# Nanobody changes against a Novosphingobium Cu-Zn superoxide dismutase

The binder covered a surface made of an exposed β-strand and neighbouring loops on a Cu-Zn family superoxide dismutase from Novosphingobium. All structures and binding effects described here were computed, and none was measured.

Target sequence, possibly one domain of the protein: MATANLTDGMGKSVGMARVEQTGTVMRLVAEVSGLSTGDHGIHLHTTGKCEAPAFASAGGHLNPSSHQHGSMNPAGPHLGDLPNVAVGADGKGALSFVLTGSAAELAASLLDADGTAVVVHASADDYKTDPSGNSGGRIACGVLNRPA

Starting nanobody (VHH), 125 residues: QVQLVESGGGVVQPGRSLRLSCAASGSIRSIKVMGWYRQAPGKQRELVASILSSDGDTNYADSVKGRFTISRDNSKNTMYLQMNSLKPEDTAVYYCYALIILRITGFIQEIQNYWGQGTQVTVSS

Co-folded model of the target and the binder:
């Protein structure tokens, strides 16, 4: 299991994410709070660095197969592409999503030497537009780490 | 348990049409995305067409634009692929795909990808 603390550009905690393995299945669970109502894009990024405020240090979406963005894109998706997290009127949202691929291949990609960041975006992912689904700026970020 | 069931595959001559259907059943809260993939012998599976449930927005592979039309019936959780002007290059196993919200527990949306078993489409003289 690996976990990430999600912080916004001012350093405020806005949630957590974790990757859990059950048998051969690997699941991403993310919980957020204090965000605007509506859908927010959420993605796994290639570099486990979360330098505020813009989080450019996380790089692009995790993409070992050199695909384009989006599950609705014939040239997609990225390995790091996830469904939107839906945030309610109370500013809270959460998802639990079964990642595509074997648990062994996913662990190798997510926990490599470069690490992996979980990034939450300002707007919804449209599931098709390269490179980020028109999801807007990066508003929260956290690095996936194995427990000590 | 969620199932995706395809129908409508078969053997046809070039230039003819087929209509594929995919019905989603089981304990489903809602469907976010549906689509059709295909896989020819010796090739990777590729997305052919997709449709977003929220607004009906569609996307197509370049190789099928103008010939194939994806549509859906929200009342039945059913998606269709109308395949016109079929070519030998369209020969493949066609798979139904869906991104499904299974349930909402509290405020957590449980989301998973689902695949059908596939239906063979063969275009030959």
């Amino acid at each position: 299991m690996a976990t990430a603390n999600l912080t916004d550009g001012m350093g405020k905690s806005v949630g957590m994410a974790r990757v859990e393995q059950t048998g051969t299945v690997m699941r991403l669970v993310a919980e957020v709070s204090g965000l605007s109502t509506g859908d927010h894009g959420i993605h796994l990024h290639t570099t486990g660095k979360c330098e505020a405020p813009a989080f450019a240090s996380a790089g692009g979406h995790l993409n070992p197969s050199s695909h384009q963005h989006g599950s609705m894109n014939p040239a997609g998706p990225h390995l790091g592409d996830l469904p939107n997290v839906a945030v309610g009127a109370d500013g809270k949202g959460a998802l639990s999503f079964v990642l595509t691929g074997s648990a062994a291949e996913l662990a190798a990609s997510l926990l490599d030497a470069d690490g992996t960041a979980v990034v939450v975006h300002a707007s919804a992912d449209d599931y098709k537009t390269d490179p980020s689904g028109n999801s807007g700026g990066r508003i929260a970020c956290g690095v996936l780490n194995r427990p000590a | 348990q969620v199932q995706l069931v395809e129908s409508g595959g078969g053997v046809v001559q070039p230039g003819r049409s087929l209509r594929l259907s995919c019905a989603a059943s089981g304990s489903i809260r809602s469907i976010k995305v549906m689509g059709w993939y295909r896989q020819a012998p010796g090739k990777q599976r590729e997305l052919v067409a997709s449709i977003l449930s929220s607004d009906g927005d569609t996307n197509y592979a370049d190789s099928v634009k103008g010939r194939f039309t994806i549509s859906r019936d929200n009342s039945k959780n059913t998606m269709y692929l109308q395949m016109n002007s079929l070519k030998p290059e369209d020969t493949a196993v066609y798979y139904c795909y869906a991104l499904i919200i299974l349930r909402i527990t509290g405020f957590i949306q449980e989301i998973q990808n689902y695949w059908g078993q596939g239906t063979q489409v063969t275009v030959s003289s």

Numbering runs sequentially along each chain, without an antibody scheme. The binder's CDR3 paired with the target strand from Ala94 to Val98, while CDR1, CDR2 and nearby framework residues met the target loops carrying Met72, Pro74, Tyr127 and Lys128. Each step modified the baseline, meaning the best design up to that point, and was compared with it.

## Step 1: Asn113→Asp

Asn113 in the binder's CDR3 lay against target Phe97 and hydrogen-bonded to Thr100. The binder with aspartate here was predicted to bind less avidly than the baseline, and the change was dropped.

Asp113 made no stable contact. Binder Ser50 also lost its hydrogen bond to the Met72 backbone, and Ala61 left Pro74. A negative charge may have been poorly suited to the spot beside Phe97's nonpolar ring.

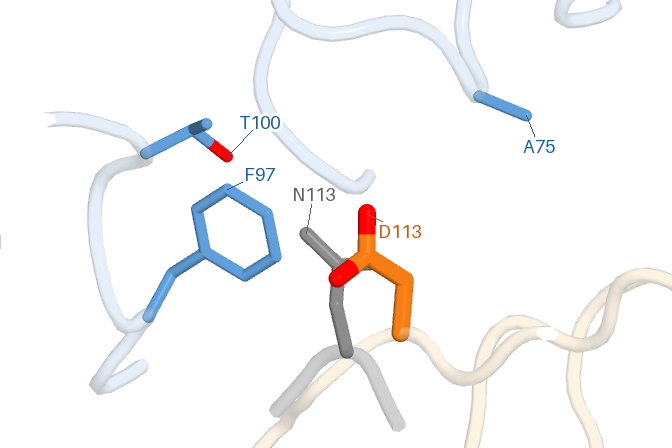
Asn113→Asp near target Ala75, Phe97 and Thr100, with the old side chain gray, the new one orange and target residues blue. Here and below, any dashes link polar atoms that lie close in one sampled model; the text follows the consensus of the predictions, so the two can differ.

## Step 2: Tyr97→Leu

The binder's Tyr97, at the base of CDR3, only grazed target Ser71. My read of the prediction for leucine was probably no real difference in affinity, so the baseline stood.

Leu97 had no lasting contact, and binder Asn113 let go of target Phe97 and Thr100. This suggested that neither the tyrosine nor those Asn113 contacts were essential.

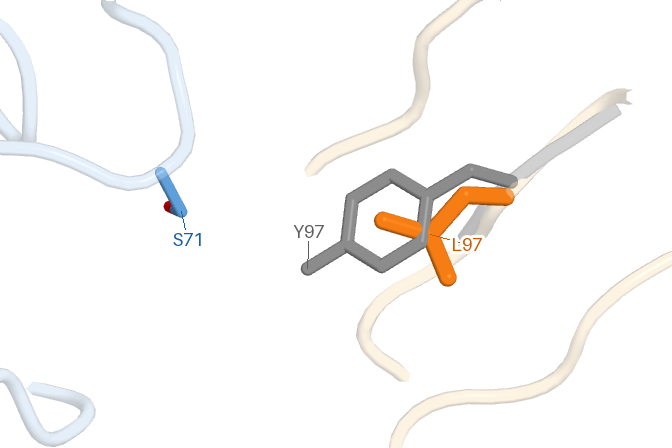
Tyr97→Leu beside target Ser71.

## Step 3: Leu99→Arg

Leu99 in the binder's CDR3 rested on target Pro83 and Phe97. With arginine, predicted binding went sharply downward, and leucine stayed.

The variant could not be placed reliably on the target. A long, charged side chain probably could not be accommodated on this hydrophobic patch.

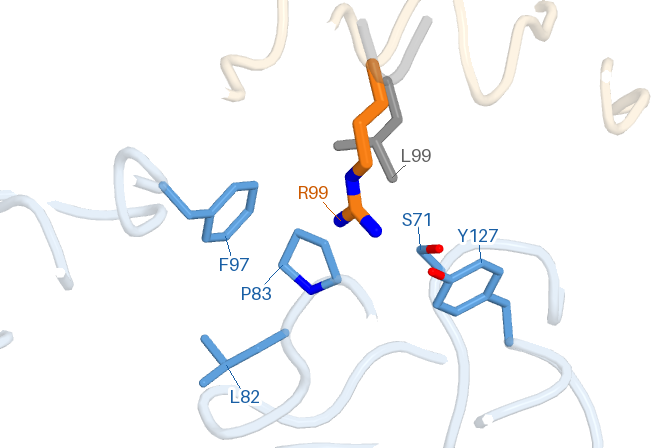
Leu99→Arg among target Ser71, Leu82, Pro83, Phe97 and Tyr127.

## Step 4: Ile51→Leu and Asp57→Trp

In the binder's CDR2, Ile51 brushed target Met72 and Asp57 formed a salt bridge with Lys128. The binder with both changes was expected to bind far less avidly than the baseline, and neither was kept.

No trustworthy binding arrangement emerged. Replacing a charged partner with a bulky ring was the likelier cause, though this step could not separate the two changes.

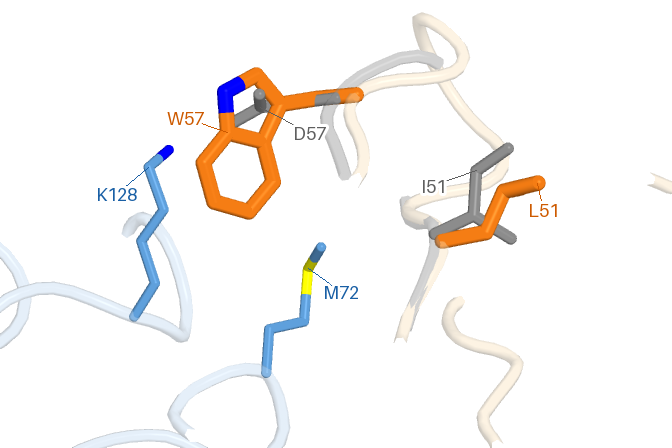
Ile51→Leu and Asp57→Trp near target Met72 and Lys128.

## Step 5: Leu52→Ala

Leu52 in the binder's CDR2 touched both Met72 and Tyr127 of the target. The prediction for alanine read as a probable loss in affinity, and the baseline was retained.

Ala52 still met Met72 but no longer reached Tyr127, and binder Leu99 lost target Phe97. The small side chain likely left the space between the two target loops underfilled.

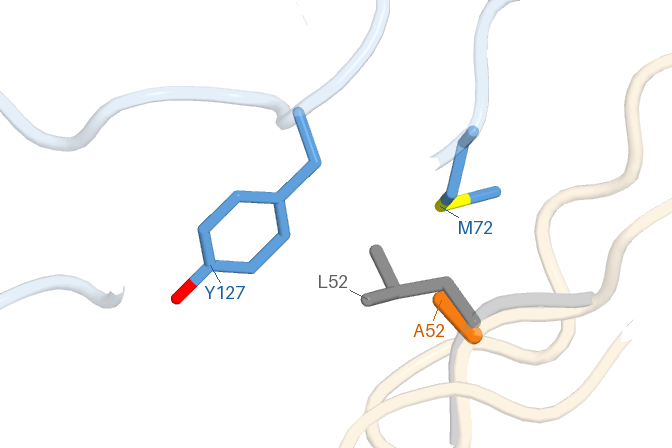
Leu52→Ala with target Met72 and Tyr127.

## Step 6: Phe107→Ser

Phe107 in the binder's CDR3 lay across target Lys92, Gly93 and Ala94. Serine moved predicted binding in neither direction and was not adopted.

Ser107 only skimmed Ala94, while binder Ile108 gained contact with Ser96. Despite the surface it covered, the ring appeared to contribute little.

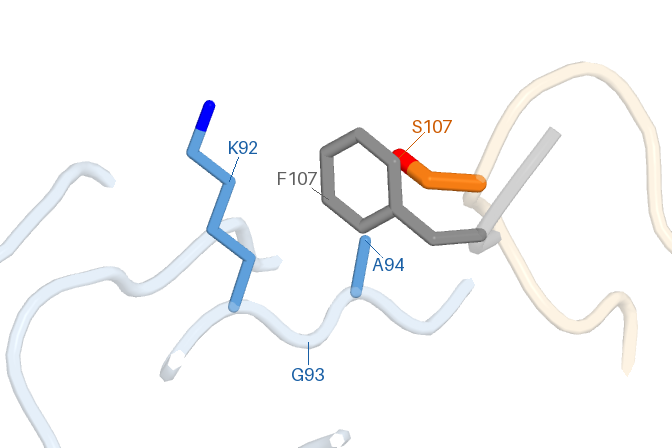
Phe107→Ser beside target Lys92, Gly93 and Ala94.

## Step 7: Asp57→Trp

This step replaced binder Asp57, the salt-bridge partner of target Lys128, on its own. The variant was predicted to bind far less avidly than the baseline and was set aside.

Its position on the target was again uncertain. Tryptophan alone was therefore enough to account for step 4, probably through lost charge pairing, added bulk or both.

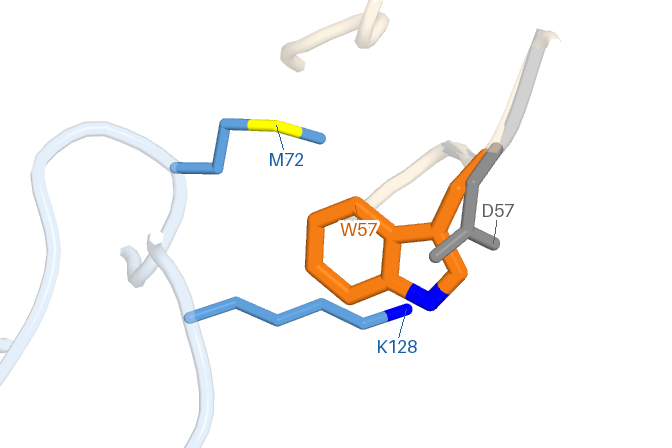
Asp57→Trp near target Met72 and Lys128, with the variant laid onto the earlier design's pose.

## Step 8: Leu52→Ile

Binder Leu52, which spanned target Met72 and Tyr127, was exchanged for its isomer. The modelled result pointed to a loss in affinity, so leucine remained.

Ile52 lost Met72 and made only glancing contact with Asp126 and Tyr127. Branching closer to the backbone probably gave it the wrong shape, even with similar size and hydrophobicity.

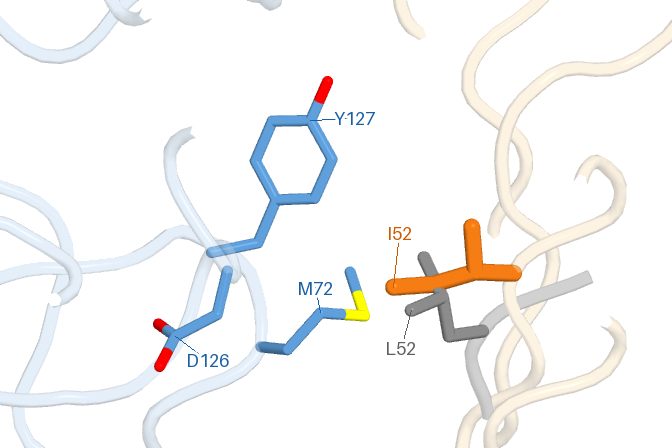
Leu52→Ile with target Met72, Asp126 and Tyr127.

## Step 9: Asn59→Leu

Asn59 in the binder's CDR2 hydrogen-bonded to the backbone of target Met72. The direction of predicted binding with leucine was downward, and the change was discarded.

Leu59 settled against Pro74 and Lys128, while binder Ala61 lost Pro74. The new nonpolar contacts apparently did not repay the loss of a hydrogen bond that leucine's side chain cannot form.

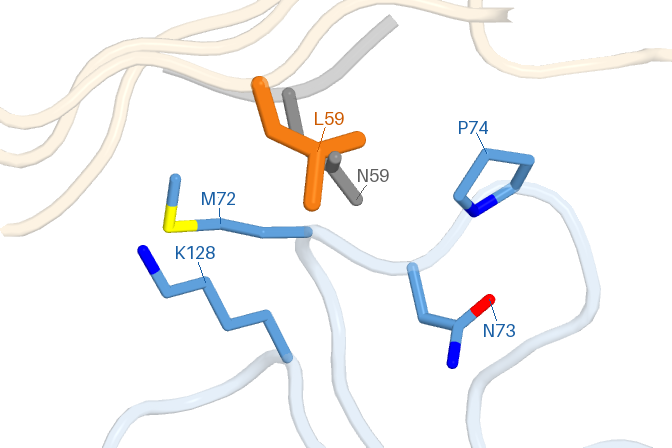
Asn59→Leu among target Met72, Asn73, Pro74 and Lys128.

## Step 10: Asp57→Leu and Ile108→Thr

Binder Asp57 paired with target Lys128, and Ile108 in CDR3 leaned on Ala94 and Leu95. The doubly changed binder was expected to bind less avidly than the baseline and was not carried forward.

Leu57 made only faint contact with Met72 and Lys128. Thr108 kept Ala94 but lost Leu95, while binder Phe107 gained a backbone hydrogen bond with Ala94. The missing salt bridge fitted the tryptophan results, but reduced packing at position 108 could also have contributed.

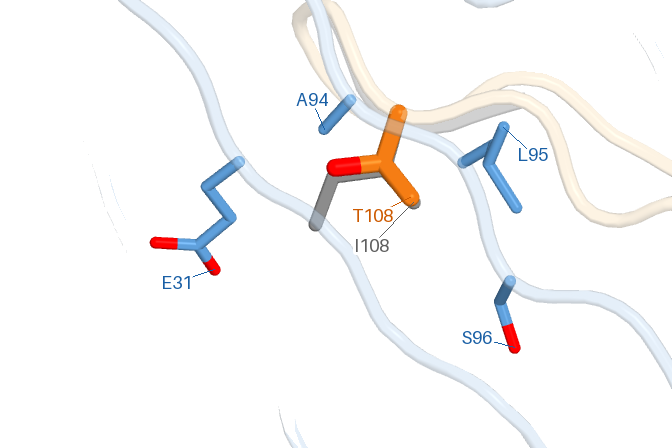
Ile108→Thr near target Glu31, Ala94, Leu95 and Ser96.

## Step 11: Ile111→Tyr

Ile111 in the binder's CDR3 sat on target Pro83 and Phe97, with its backbone hydrogen-bonded to those of Ser96 and Val98. I read the prediction for tyrosine as a probable gain in affinity, and this design became the baseline.

Tyr111 preserved those interactions and also reached Leu95, so the larger ring likely filled the hydrophobic patch better. Elsewhere, binder Ile108 gained Ser96, Lys32 replaced Val33 against Tyr127, and Asn113 lost its hydrogen bond to Thr100.

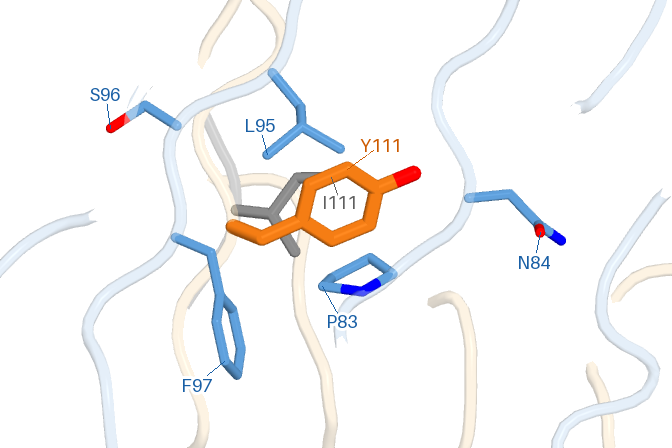
Ile111→Tyr with target Pro83, Asn84, Leu95, Ser96 and Phe97.

## Step 12: Asn113→Gln

In the new baseline, binder Asn113 touched only target Phe97. Glutamine sent predicted binding steeply downward, and asparagine was kept.

Gln113 held Phe97 and restored the hydrogen bond to Thr100. However, binder Tyr111 lost its backbone bond with Val98, and Lys32 left Tyr127. The longer side chain may have disturbed the strand pairing, although the contacts did not fully explain so large a drop.

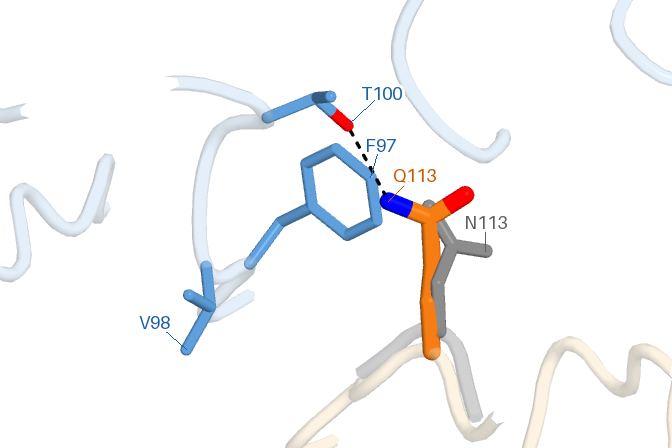
Asn113→Gln beside target Phe97, Val98 and Thr100.

## Step 13: Val33→Ile and Leu52→Lys

Val33 in the binder's CDR1 now touched only target Met72, while Leu52 met both Met72 and Tyr127. The binder with this pair was predicted to bind more avidly, and it became the baseline, with Tyr111 retained.

Ile33 reached both Met72 and Tyr127, and Lys52 stayed against Met72. Binder Asn59 gained Lys128, while Lys32 lost Tyr127. Isoleucine may have taken over the Tyr127 packing while lysine's unbranched stem covered Met72. Neither change was tested alone, so the credit belonged to the pair.

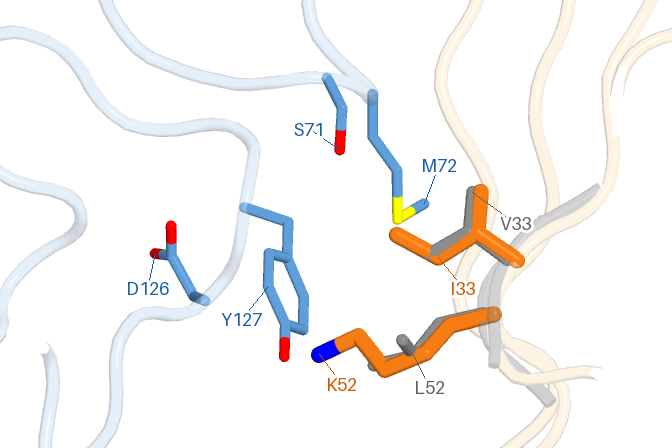
Val33→Ile and Leu52→Lys with target Ser71, Met72, Asp126 and Tyr127.

## Step 14: Thr58→Trp and Gln112→Trp

Thr58 in the binder's CDR2 lay at the fringe of target Met72 and Lys128, and Gln112 in CDR3 rested on Val98. The computed result suggested a loss in affinity, and both changes were dropped.

Trp58 formed a hydrogen bond to Lys128 through its backbone, and Trp112 kept Val98. Binder Tyr111 gained a bond to the Asn84 backbone but lost its backbone pairing with Val98. As in step 12, weakened strand pairing was a plausible cause, though neither tryptophan could be singled out.

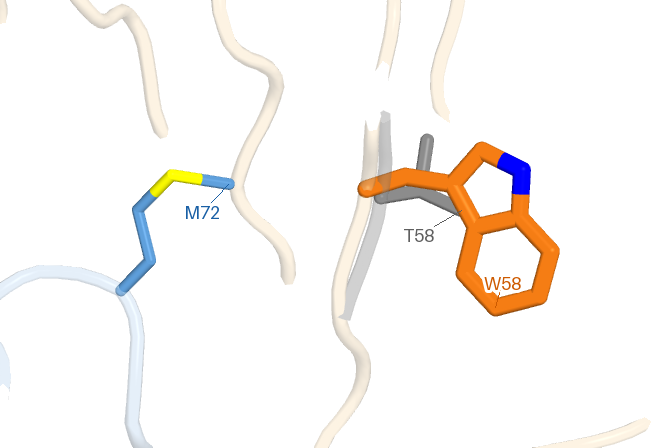
Thr58→Trp near target Met72.

## Step 15: Phe107→Tyr

Binder Phe107 at this point covered target Gly93 and Ala94. Predicted binding with tyrosine shifted neither up nor down, and phenylalanine stayed.

Tyr107 kept those contacts, added Lys92 and hydrogen-bonded to Glu31. At this probably exposed edge, the new bond may only have replaced bonds to water, consistent with the tolerance for serine.

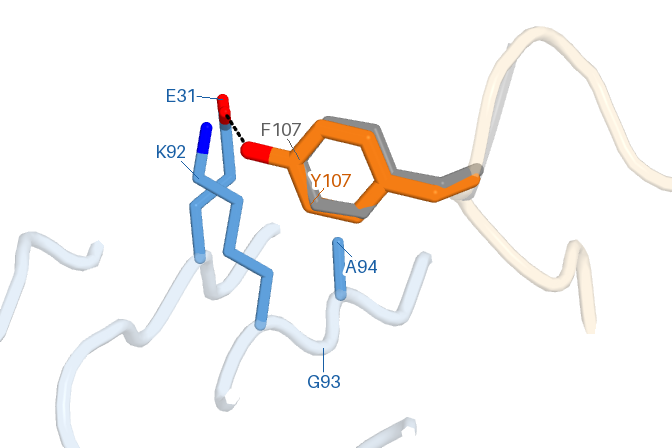
Phe107→Tyr with target Glu31, Lys92, Gly93 and Ala94.

## The final design

The best design came from step 13 and carried Val33→Ile, Leu52→Lys and Ile111→Tyr. It was predicted to bind far better than the starting nanobody, with a confidently modelled interface.

Final sequence: QVQLVESGGGVVQPGRSLRLSCAASGSIRSIKIMGWYRQAPGKQRELVASIKSSDGDTNYADSVKGRFTISRDNSKNTMYLQMNSLKPEDTAVYYCYALIILRITGFIQEYQNYWGQGTQVTVSS

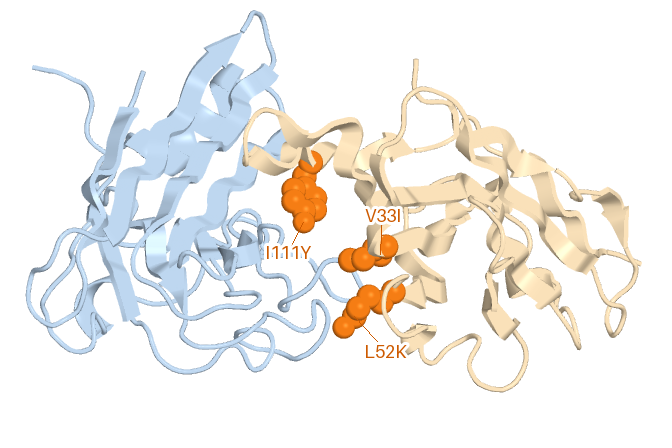
The final complex, with the target pale blue, the binder pale orange and side chains that differ from the start shown as orange spheres.

## What this target wants from a binder

Along the target strand, the predictions favored intact backbone pairing from binder Gln109 and Tyr111 to Ala94, Ser96 and Val98. The patch formed by target Pro83, Leu95 and Phe97 suited hydrophobic and aromatic side chains, with leucine at binder position 99 and tyrosine at 111.

At the target loops, they favored covering Met72 and Tyr127, best achieved by binder Ile33 and Lys52 together. Binder Ser50 and Asn59 supplied polar partners for the Met72 backbone, Asp57 supplied a negative charge for Lys128, and framework Leu47 and Ala61 rested on Pro74.

The predictions argued against arginine at binder position 99, nonpolar replacements for Asp57 or Asn59, alanine or isoleucine at 52, aspartate or glutamine at 113, and paired tryptophans at 58 and 112. Positions 97 and 107 tolerated the changes tried. Extra hydrogen bonds alone did not improve predicted binding, and designs that gained them while losing the backbone pairing with Val98 fared worse.